Mutating a minibinder against the delta subunit of coenzyme F420-reducing hydrogenase

The target is the coenzyme F420-reducing hydrogenase delta subunit from Methanomicrobiales.

Target sequence: MDGLFPEIIIAGVGNELFGDDGFGPVVIRALADYELPDNVKAMDVGLGGPHLIFSMLDPEVTKKLIIVDAMDFGGKPGDVTKIPADLLPEGRGERYMDAHSGNLLDPIGRLKGKMDIVIIGCQPGYIPAPDSEDFALELSPEVQGAVPKTVTVILQELES

Starting binder sequence: PPTLKEVLLALLTQMKEQGKEEITKKELREFVKEQLGDDATEVSVESMVENIAQAFGVEPDDEPIKDQKKKEKLYKKLKQ

Predicted starting complex, target first:
Amino acid sequence: MDGLFPEIIIAGVGNELFGDDGFGPVVIRALADYELPDNVKAMDVGLGGPHLIFSMLDPEVTKKLIIVDAMDFGGKPGDVTKIPADLLPEGRGERYMDAHSGNLLDPIGRLKGKMDIVIIGCQPGYIPAPDSEDFALELSPEVQGAVPKTVTVILQELES
Amino acid sequence: PPTLKEVLLALLTQMKEQGKEEITKKELREFVKEQLGDDATEVSVESMVENIAQAFGVEPDDEPIKDQKKKEKLYKKLKQ
């Protein structure tokens, strides 16, 4: 393996201190129970921003970016959907972009012509407001139940 | 390697023991690096730093994280 950079990055986005916003990080942790191909790198980026993802990729080597995040797409809590980034509107206020991922997807959009970008989103049930005095340190039952099926979707995506 | 929750509990425990009311993002980064030890990477350090900073409120790197109500409430939840 001569690659300093993987061919496929799986990036989990979100904050485990805020309920279902921890979906991405939890999925990344669940992937540690699997033997991923040598050309794949899974990483929990939390809220570290797009520069962390950029630091781990080279468009000449990295051909696919899978982003795992809680997303409000109008489904039921725990619903999982897969969205090619090519189908996302450019910089508009779509429901998919309302959470913390708006700052991520605009910079990542510059990569759309250079690699495949897929968003795997889970509909959250509960995310405490950032300025509330409440925290939720666990995923809701519906979103926790979505973790195994999201792992399955990711593994299928690696086979494409 | 320690999880986000374990690192955060260690931080809040140390701050309580030292009577320290405030921490900057720079100090938080140093603490996280120390907790992760040889497992520290740019990604693991920065992801934890930003997640903890959100819990206390968003601050510039050189300004203290000051939200005492959030700090105490989070400490109690982590101890459960």
């Amino acid at each position: 393996m001569d690659g300093l950079f993987p061919e496929i990055i799986i990036a989990g986005v979100g904050n485990e201190l805020f309920g279902d916003d921890g979906f991405g990080p939890v999925v990344i942790r669940a992937l540690a129970d699997y033997e991923l191909p040598d050309n794949v790198k899974a990483m929990d980026v939390g809220l570290g921003g797009p520069h962390l993802i950029f630091s781990m990729l080279d468009p000449e080597v990295t051909k696919k970016l899978i982003i795992v995040d809680a997303m409000d797409f109008g489904g039921k809590p725990g619903d999982v959907t897969k969205i090619p980034a090519d189908l996302l509107p450019e910089g508009r206020g779509e429901r998919y972009m309302d959470a913390h991922s708006g700052n991520l997807l605009d910079p990542i959009g510059r990569l759309k012509g250079k690699m495949d970008i897929v968003i795997i989103g889970c509909q959250p049930g509960y995310i405490p407001a950032p300025d509330s005095e409440d925290f939720a340190l666990e995923l809701s039952p519906e979103v926790q139940g979505a973790v195994p099926k999201t792992v399955t979707v990711i593994l299928q995506e690696l086979e494409s | 390697p320690p999880t986000l929750k374990e690192v955060l509990l260690a931080l809040l425990t140390q701050m309580k023991e030292q009577g320290k009311e405030e921490i900057t993002k720079k100090e938080l980064r140093e603490f996280v690096k120390e907790q992760l030890g040889d497992d520290a990477t740019e990604v693991s350090v920065e992801s934890m730093v930003e997640n903890i900073a959100q819990a206390f409120g968003v601050e510039p790197d050189d300004e203290p994280i000051k939200d005492q109500k959030k700090k105490e409430k989070l400490y109690k939840k982590l101890k459960q």

All structures and effects on binding described here are computed predictions, best read as reasonable guesses rather than measurements.

Q: Is E42P+Q54Y predicted to reduce the binder's affinity for the target?

A: No, predicted affinity stays about the same, and the starting design remains the running best. In binder helix 3, P42 keeps little of the glutamate's contact with target L52. Y54 still lies against target F18 and L47 and also reaches P130, but binder positions 54 and 51 both lose side-chain hydrogen bonds to target N15. The gains and losses may cancel.

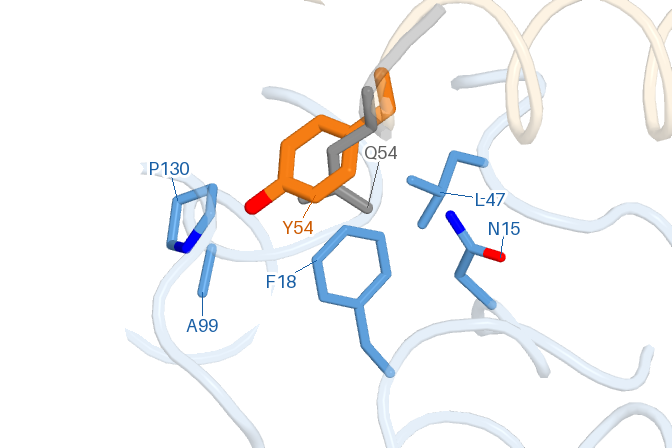
Q54Y near target N15, F18, L47 and P130, with the old side chain gray, the new one orange and target residues blue. In every panel, a dashed line is a polar contact in that particular model; only those that persist from model to model count as bonds in the text.

Q: True or false: V32I+N51S+V58L+D61E would boost predicted affinity.

A: False; predicted affinity goes down. Of these binder positions, only 51 steadily touches the target. Its asparagine hydrogen-bonds to the backbone of target G14 and L47 and to N15, whereas serine keeps only the bond from its own backbone to N15. The shorter side chain probably cannot span these target loops.

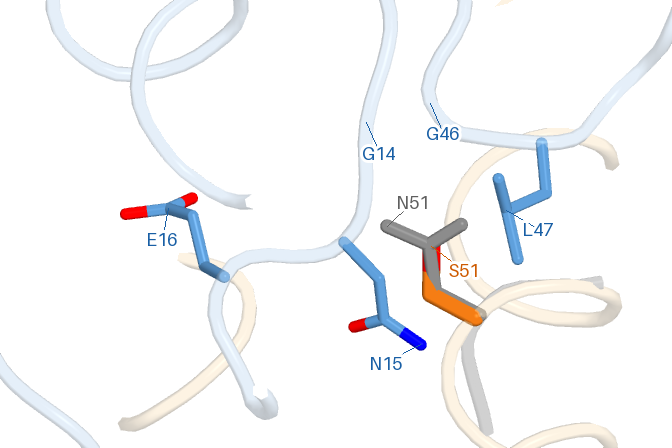
N51S beside target G14, N15 and L47.

Q: Estimate whether V43N+S47V improves, impairs or maintains binding.

A: It is predicted to impair binding greatly. Binder N43 gains a hydrogen bond to target S55 but gives up the valine's nonpolar contact with target V45. Binder V47 has no hydroxyl to bond with the backbone of target D44, and neighbouring helix 3 residues lose contacts with target L52 and L47. Either mutation could be unsettling the helix.

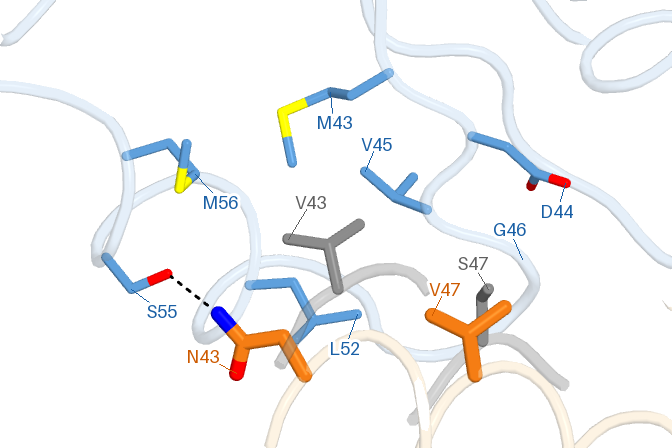
V43N and S47V with target D44, V45, L52 and S55.

Q: Does K5H+A55D favour binding or disfavour it?

A: It strongly disfavours it in the prediction. Binder K5 forms a salt bridge with target E138 and a hydrogen bond to the backbone of L137; histidine loses both and bonds to the backbone of target E16. Binder D55 bonds to target N15, but puts a charge where alanine nestles against target F18 and F135. Burying that charge is plausibly costly, though the two effects cannot be separated.

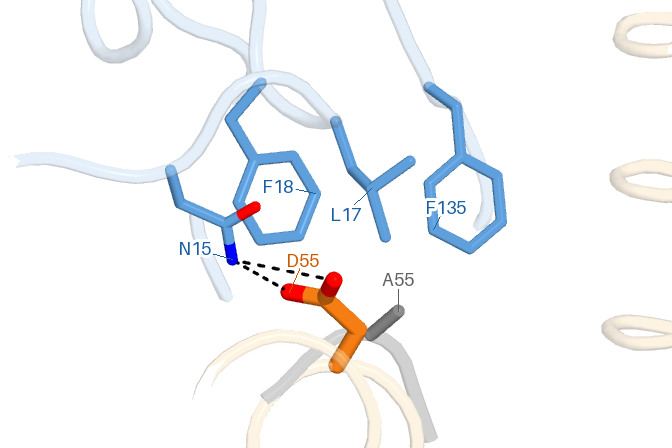
A55D among target N15, L17, F18 and F135.

Q: Does N51S+E72K weaken or strengthen binding to the target?

A: It weakens predicted binding. Binder S51 again lacks the bonds to the backbone of target G14 and L47, while position 72 makes no lasting contact with either side chain. A similar setback with different accompanying mutations points toward N51S as the cause.

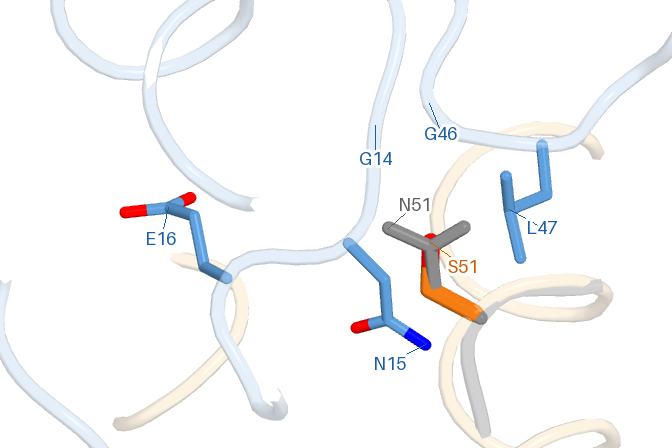
N51S with target G14, N15, G46 and L47.

Q: Does L8G+K73Y+L74N+K77L reduce the binder's modelled affinity?

A: Yes, modelled affinity drops sharply. The variant cannot be placed reliably on the target, so its contacts are unknown. In the running best, binder L8 and L74 rest on target L17 and F135, while binder K73 and K77 bond to the backbone of target E133 and F135, and K73 also pairs with target D134. Replacing all four probably removes too much support.

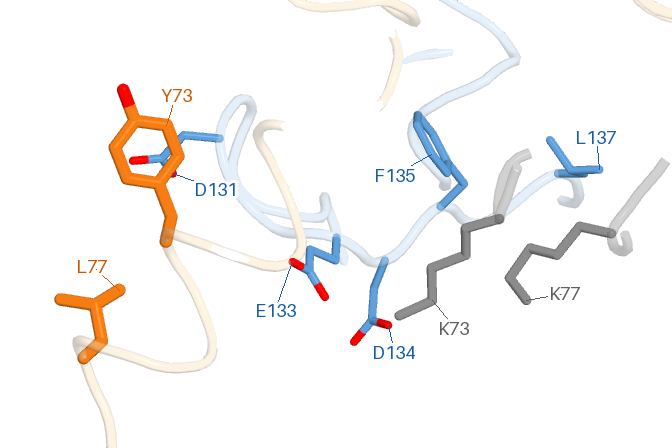
K73Y and K77L laid onto the running best's pose, near target E133, D134, F135 and L137.

Q: True or false: S47F+K69H would raise predicted affinity.

A: False; predicted affinity falls a long way. Binder F47 lies across target D44, V45 and G46 without the serine's hydrogen bond, and binder E42, V43 and E50 each lose a contact. This suggests that the ring is too bulky for helix 3 to sit closely. Binder H69 also only grazes target E133, which the lysine leans on.

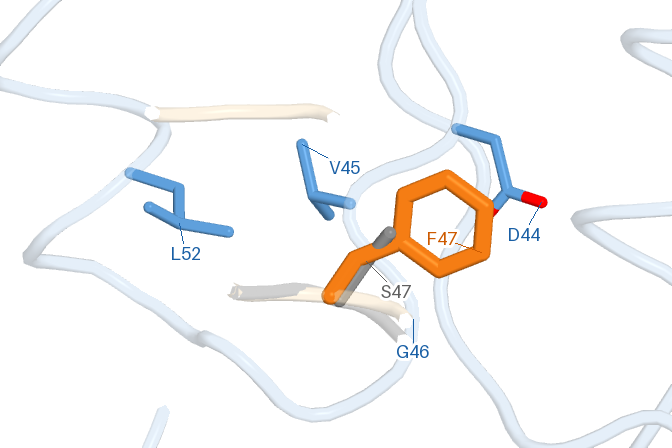
S47F beside target D44, V45, G46 and L52.

Q: Estimate whether L8F+I52Y improves, impairs or maintains binding.

A: It is expected to maintain binding, and the variant is not kept. Binder F8 touches target L17 as the leucine does, while Y52 gives up only a marginal contact with that residue. Binder Q54 loses contact with target F18 at no evident net cost. Positions 8 and 52 seem to tolerate larger side chains.

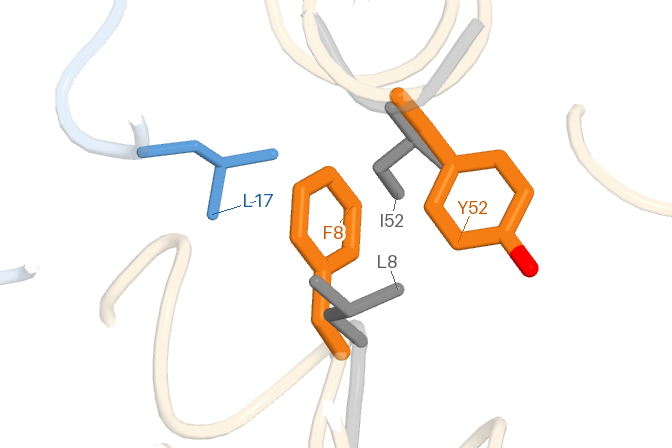
L8F and I52Y near target L17.

Q: Does L8A+L11F+I23M+Q54Y favour binding or disfavour it?

A: It favours predicted binding, and all four mutations pass into the new running best. Binder Y54 trades a hydrogen bond to target N15 for contact with P130, while keeping F18 and L47. Binder A8 lets go of target L17, which binder L74 now reaches, and F11 and M23 make no steady target contact. Binder V43 gains target M43, though K70 and K77 stop resting on target F135. Since Q54Y brings no gain alongside E42P, the tyrosine cannot be credited alone.

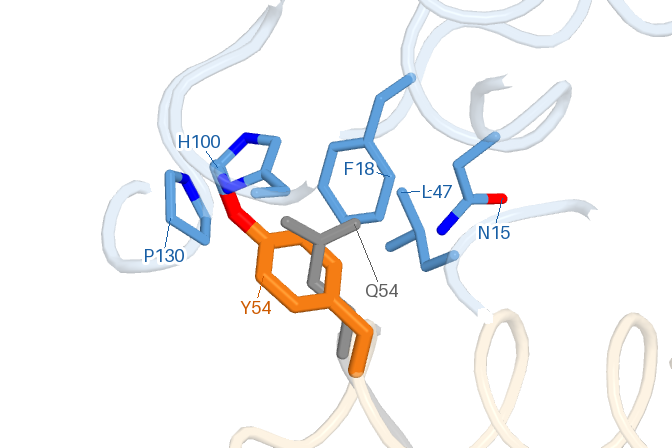
Q54Y with target N15, F18, L47 and P130.

Q: Does P1S+V43I+N51S+Y54Q weaken or strengthen binding?

A: It weakens modelled binding relative to the new running best. Binder I43 keeps target M43 and M56 but loses V45 and L52. Binder S51 loses the bonds to the backbone of target G14 and L47, and Q54 regains target N15 at the expense of F18 and P130. Binder S47 also loses its bond to target D44. Position 1 stays off the interface, but any of the other mutations could contribute.

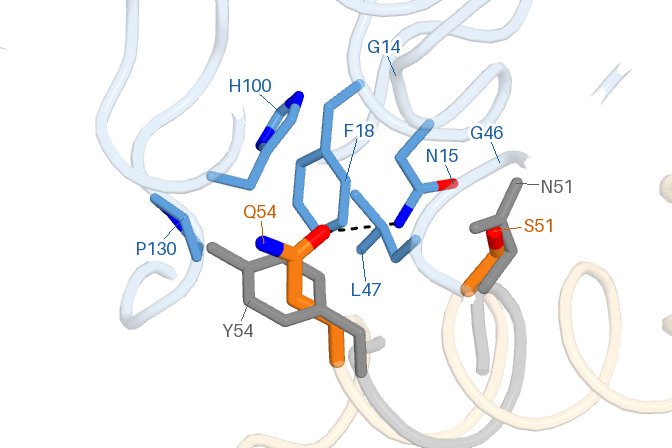
N51S and Y54Q near target G14, N15, F18, L47 and P130.

Q: Is L4S+N51Q expected to reduce affinity for the target?

A: Yes, a large reduction is expected. Binder S4 hydrogen-bonds to target E16 but gives up the leucine's nonpolar contact with L17. Binder Q51, one carbon longer than asparagine, bonds to target D44 and the backbone of E16 instead of G14 and L47. New hydrogen bonds apparently do not make up for the original fit.

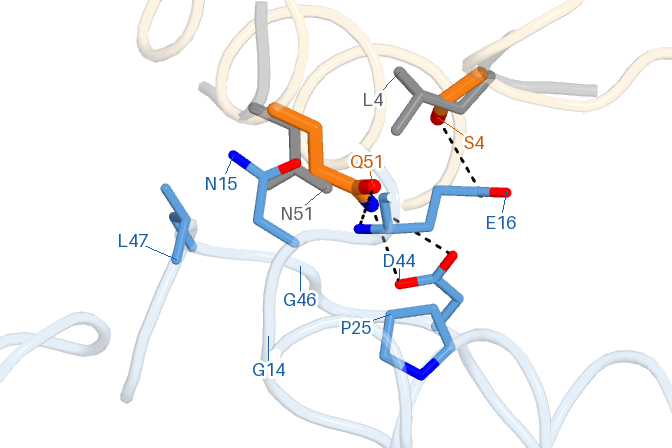
L4S and N51Q with target G14, N15, E16, D44 and L47.

Q: True or false: K5F+V43M+K73E+L74F would boost computed affinity.

A: False; computed affinity drops steeply. No dependable binding arrangement emerges, so only the old contacts offer clues. K5F removes the charge that pairs with target E138, and K73E puts an acid near target E133 and D134. V43M and L74F enlarge side chains already fitted against nonpolar parts of the target, which may crowd them.

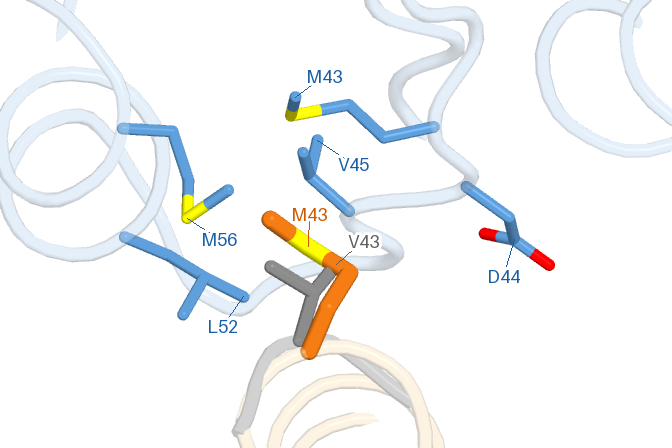
Binder V43M near target M43, V45, L52 and M56.

Q: Estimate whether F11L+N51S improves, impairs or maintains binding.

A: The prediction is that it impairs binding. F11L restores the starting residue at a position with no steady target contact. Binder S51 reaches the backbone of target L47 this time, but misses G14 and no longer nestles against N15 and G46. New salt bridges from binder K69 and K77 to target E133 and D134 do not appear to compensate.

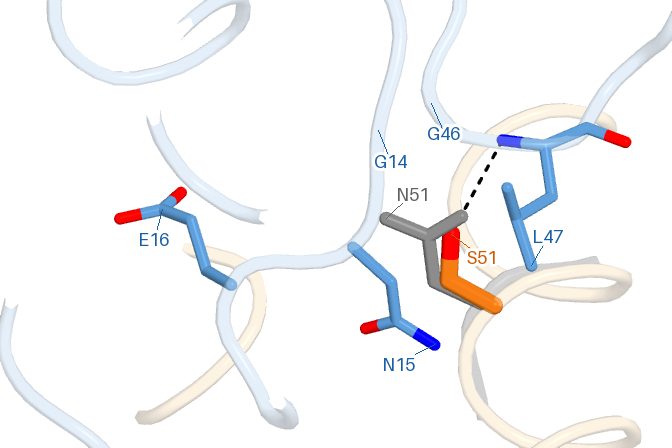
N51S among target G14, N15, G46 and L47.

Q: Does K5Q+N51E favour binding or disfavour it?

A: It heavily disfavours modelled binding. Binder Q5 keeps the lysine's contacts with target L137 but lacks the salt bridge to E138. Binder E51 loses the bonds to the backbone of target G14 and L47 and brings a negative charge close to target D44. Both mutations make the binder more negative, which probably suits this acidic surface poorly.

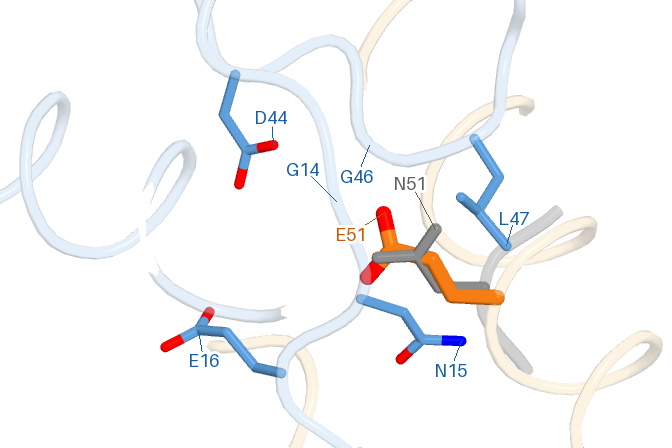
N51E beside target G14, N15, D44 and L47.

Q: Does N51S+K73W weaken or strengthen binding?

A: It greatly weakens predicted binding. Binder S51 again misses target G14. Binder W73 spreads over target E133, D134 and F135 but lacks the lysine's bond to the E133 backbone. The drop exceeds those of the earlier N51S variants, suggesting that K73W adds a cost of its own.

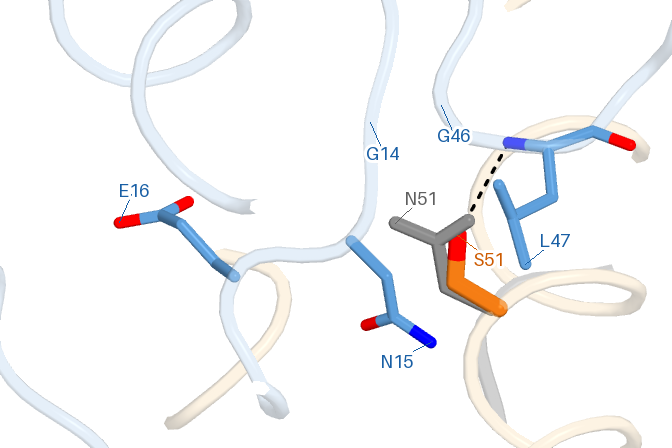
N51S near target G14, N15, E16 and L47.

Q: Does A55E+L78F reduce the binder's predicted affinity?

A: Yes, predicted affinity falls substantially, and the variant's position on the target is uncertain. In the running best, binder A55 sits against target F18 and F135, and L78 against target L137. As with A55D, a larger, charged side chain probably fits badly by those aromatic rings, although L78F may share the blame.

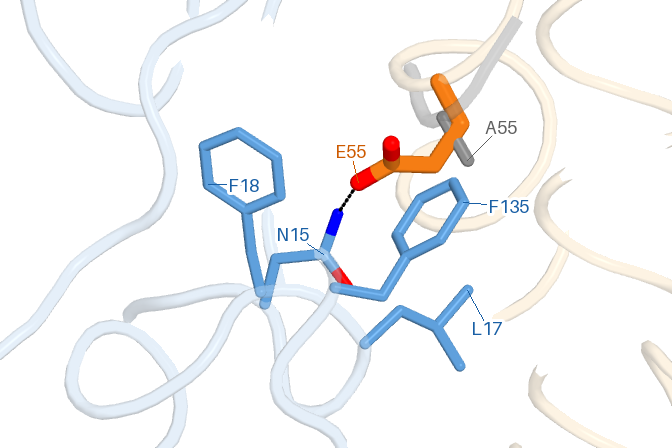
A55E among target N15, L17, F18 and F135.

Q: True or false: K5V+E46V would increase expected affinity.

A: False; expected affinity is much lower. Binder V5 loses the lysine's hold on target L137 and E138 and merely brushes L17. Binder V46 touches target L52 as the glutamate does, though nearby E50 loses target G48. The contacts make K5V the likelier cause, without isolating it.

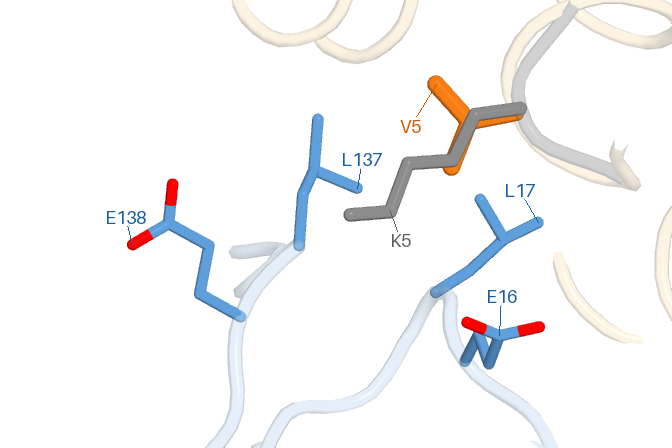
K5V with target E16, L17, L137 and E138.

Q: Estimate whether E34K+P64K improves, impairs or maintains binding.

A: It is predicted to improve binding, and the variant becomes the running best. Neither binder position 34, in helix 2, nor 64, in a loop, steadily touches the target before or after, so the contacts do not explain the gain. Added positive charge may help attract the acidic target from a distance.

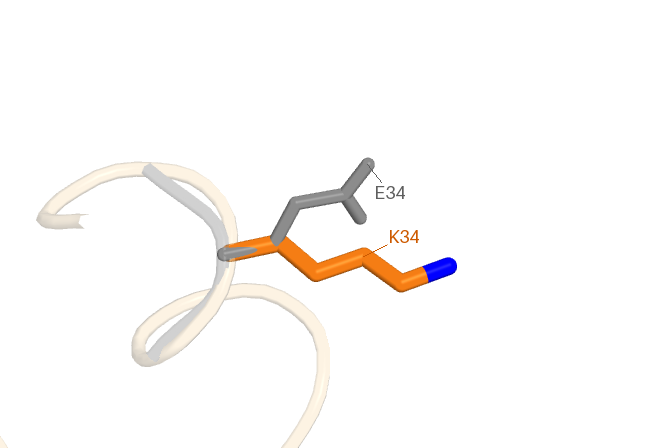
E34K, with no target residue close enough to be drawn.

The overall best design carries L8A+L11F+I23M+E34K+Q54Y+P64K. Its predicted binding is far better than that of the starting design, and its interface is modelled with confidence.

Final binder sequence: PPTLKEVALAFLTQMKEQGKEEMTKKELREFVKKQLGDDATEVSVESMVENIAYAFGVEPDDEKIKDQKKKEKLYKKLKQ

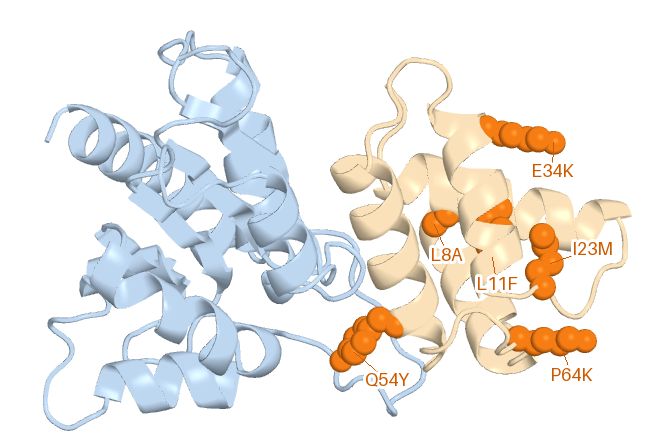
The whole final complex, with the target pale blue, the binder pale orange and side chains that differ from the start as orange spheres.

The predictions favour a binder whose helix 3 fits closely against the target loops around N15 and L47. Asparagine is preferred at binder position 51, where it bridges the backbone of target G14 and L47; every variant with serine, glutamine or glutamate there fares worse. Around it, they favour a compact nonpolar V43, a small hydrogen-bonding S47 facing target D44, and a small, uncharged A55 against target F18 and F135. Binder position 54 accepts glutamine or tyrosine, with tyrosine extending to target P130.

On the flanks, the predictions favour leucines at binder positions 4, 74 and 78 to cover target L17, F135 and L137, and lysines at 5, 70 and 73 to bond with the backbone of target L137, P130 and E133. Binder position 8 is more forgiving, and extra positive charge away from the interface may help. They disfavour acids at binder positions 51, 55 and 73, larger nonpolar residues at 47, and the replacement of K5 or K73. Because every variant combines mutations, these preferences are inferences, firmest where the same pattern recurs.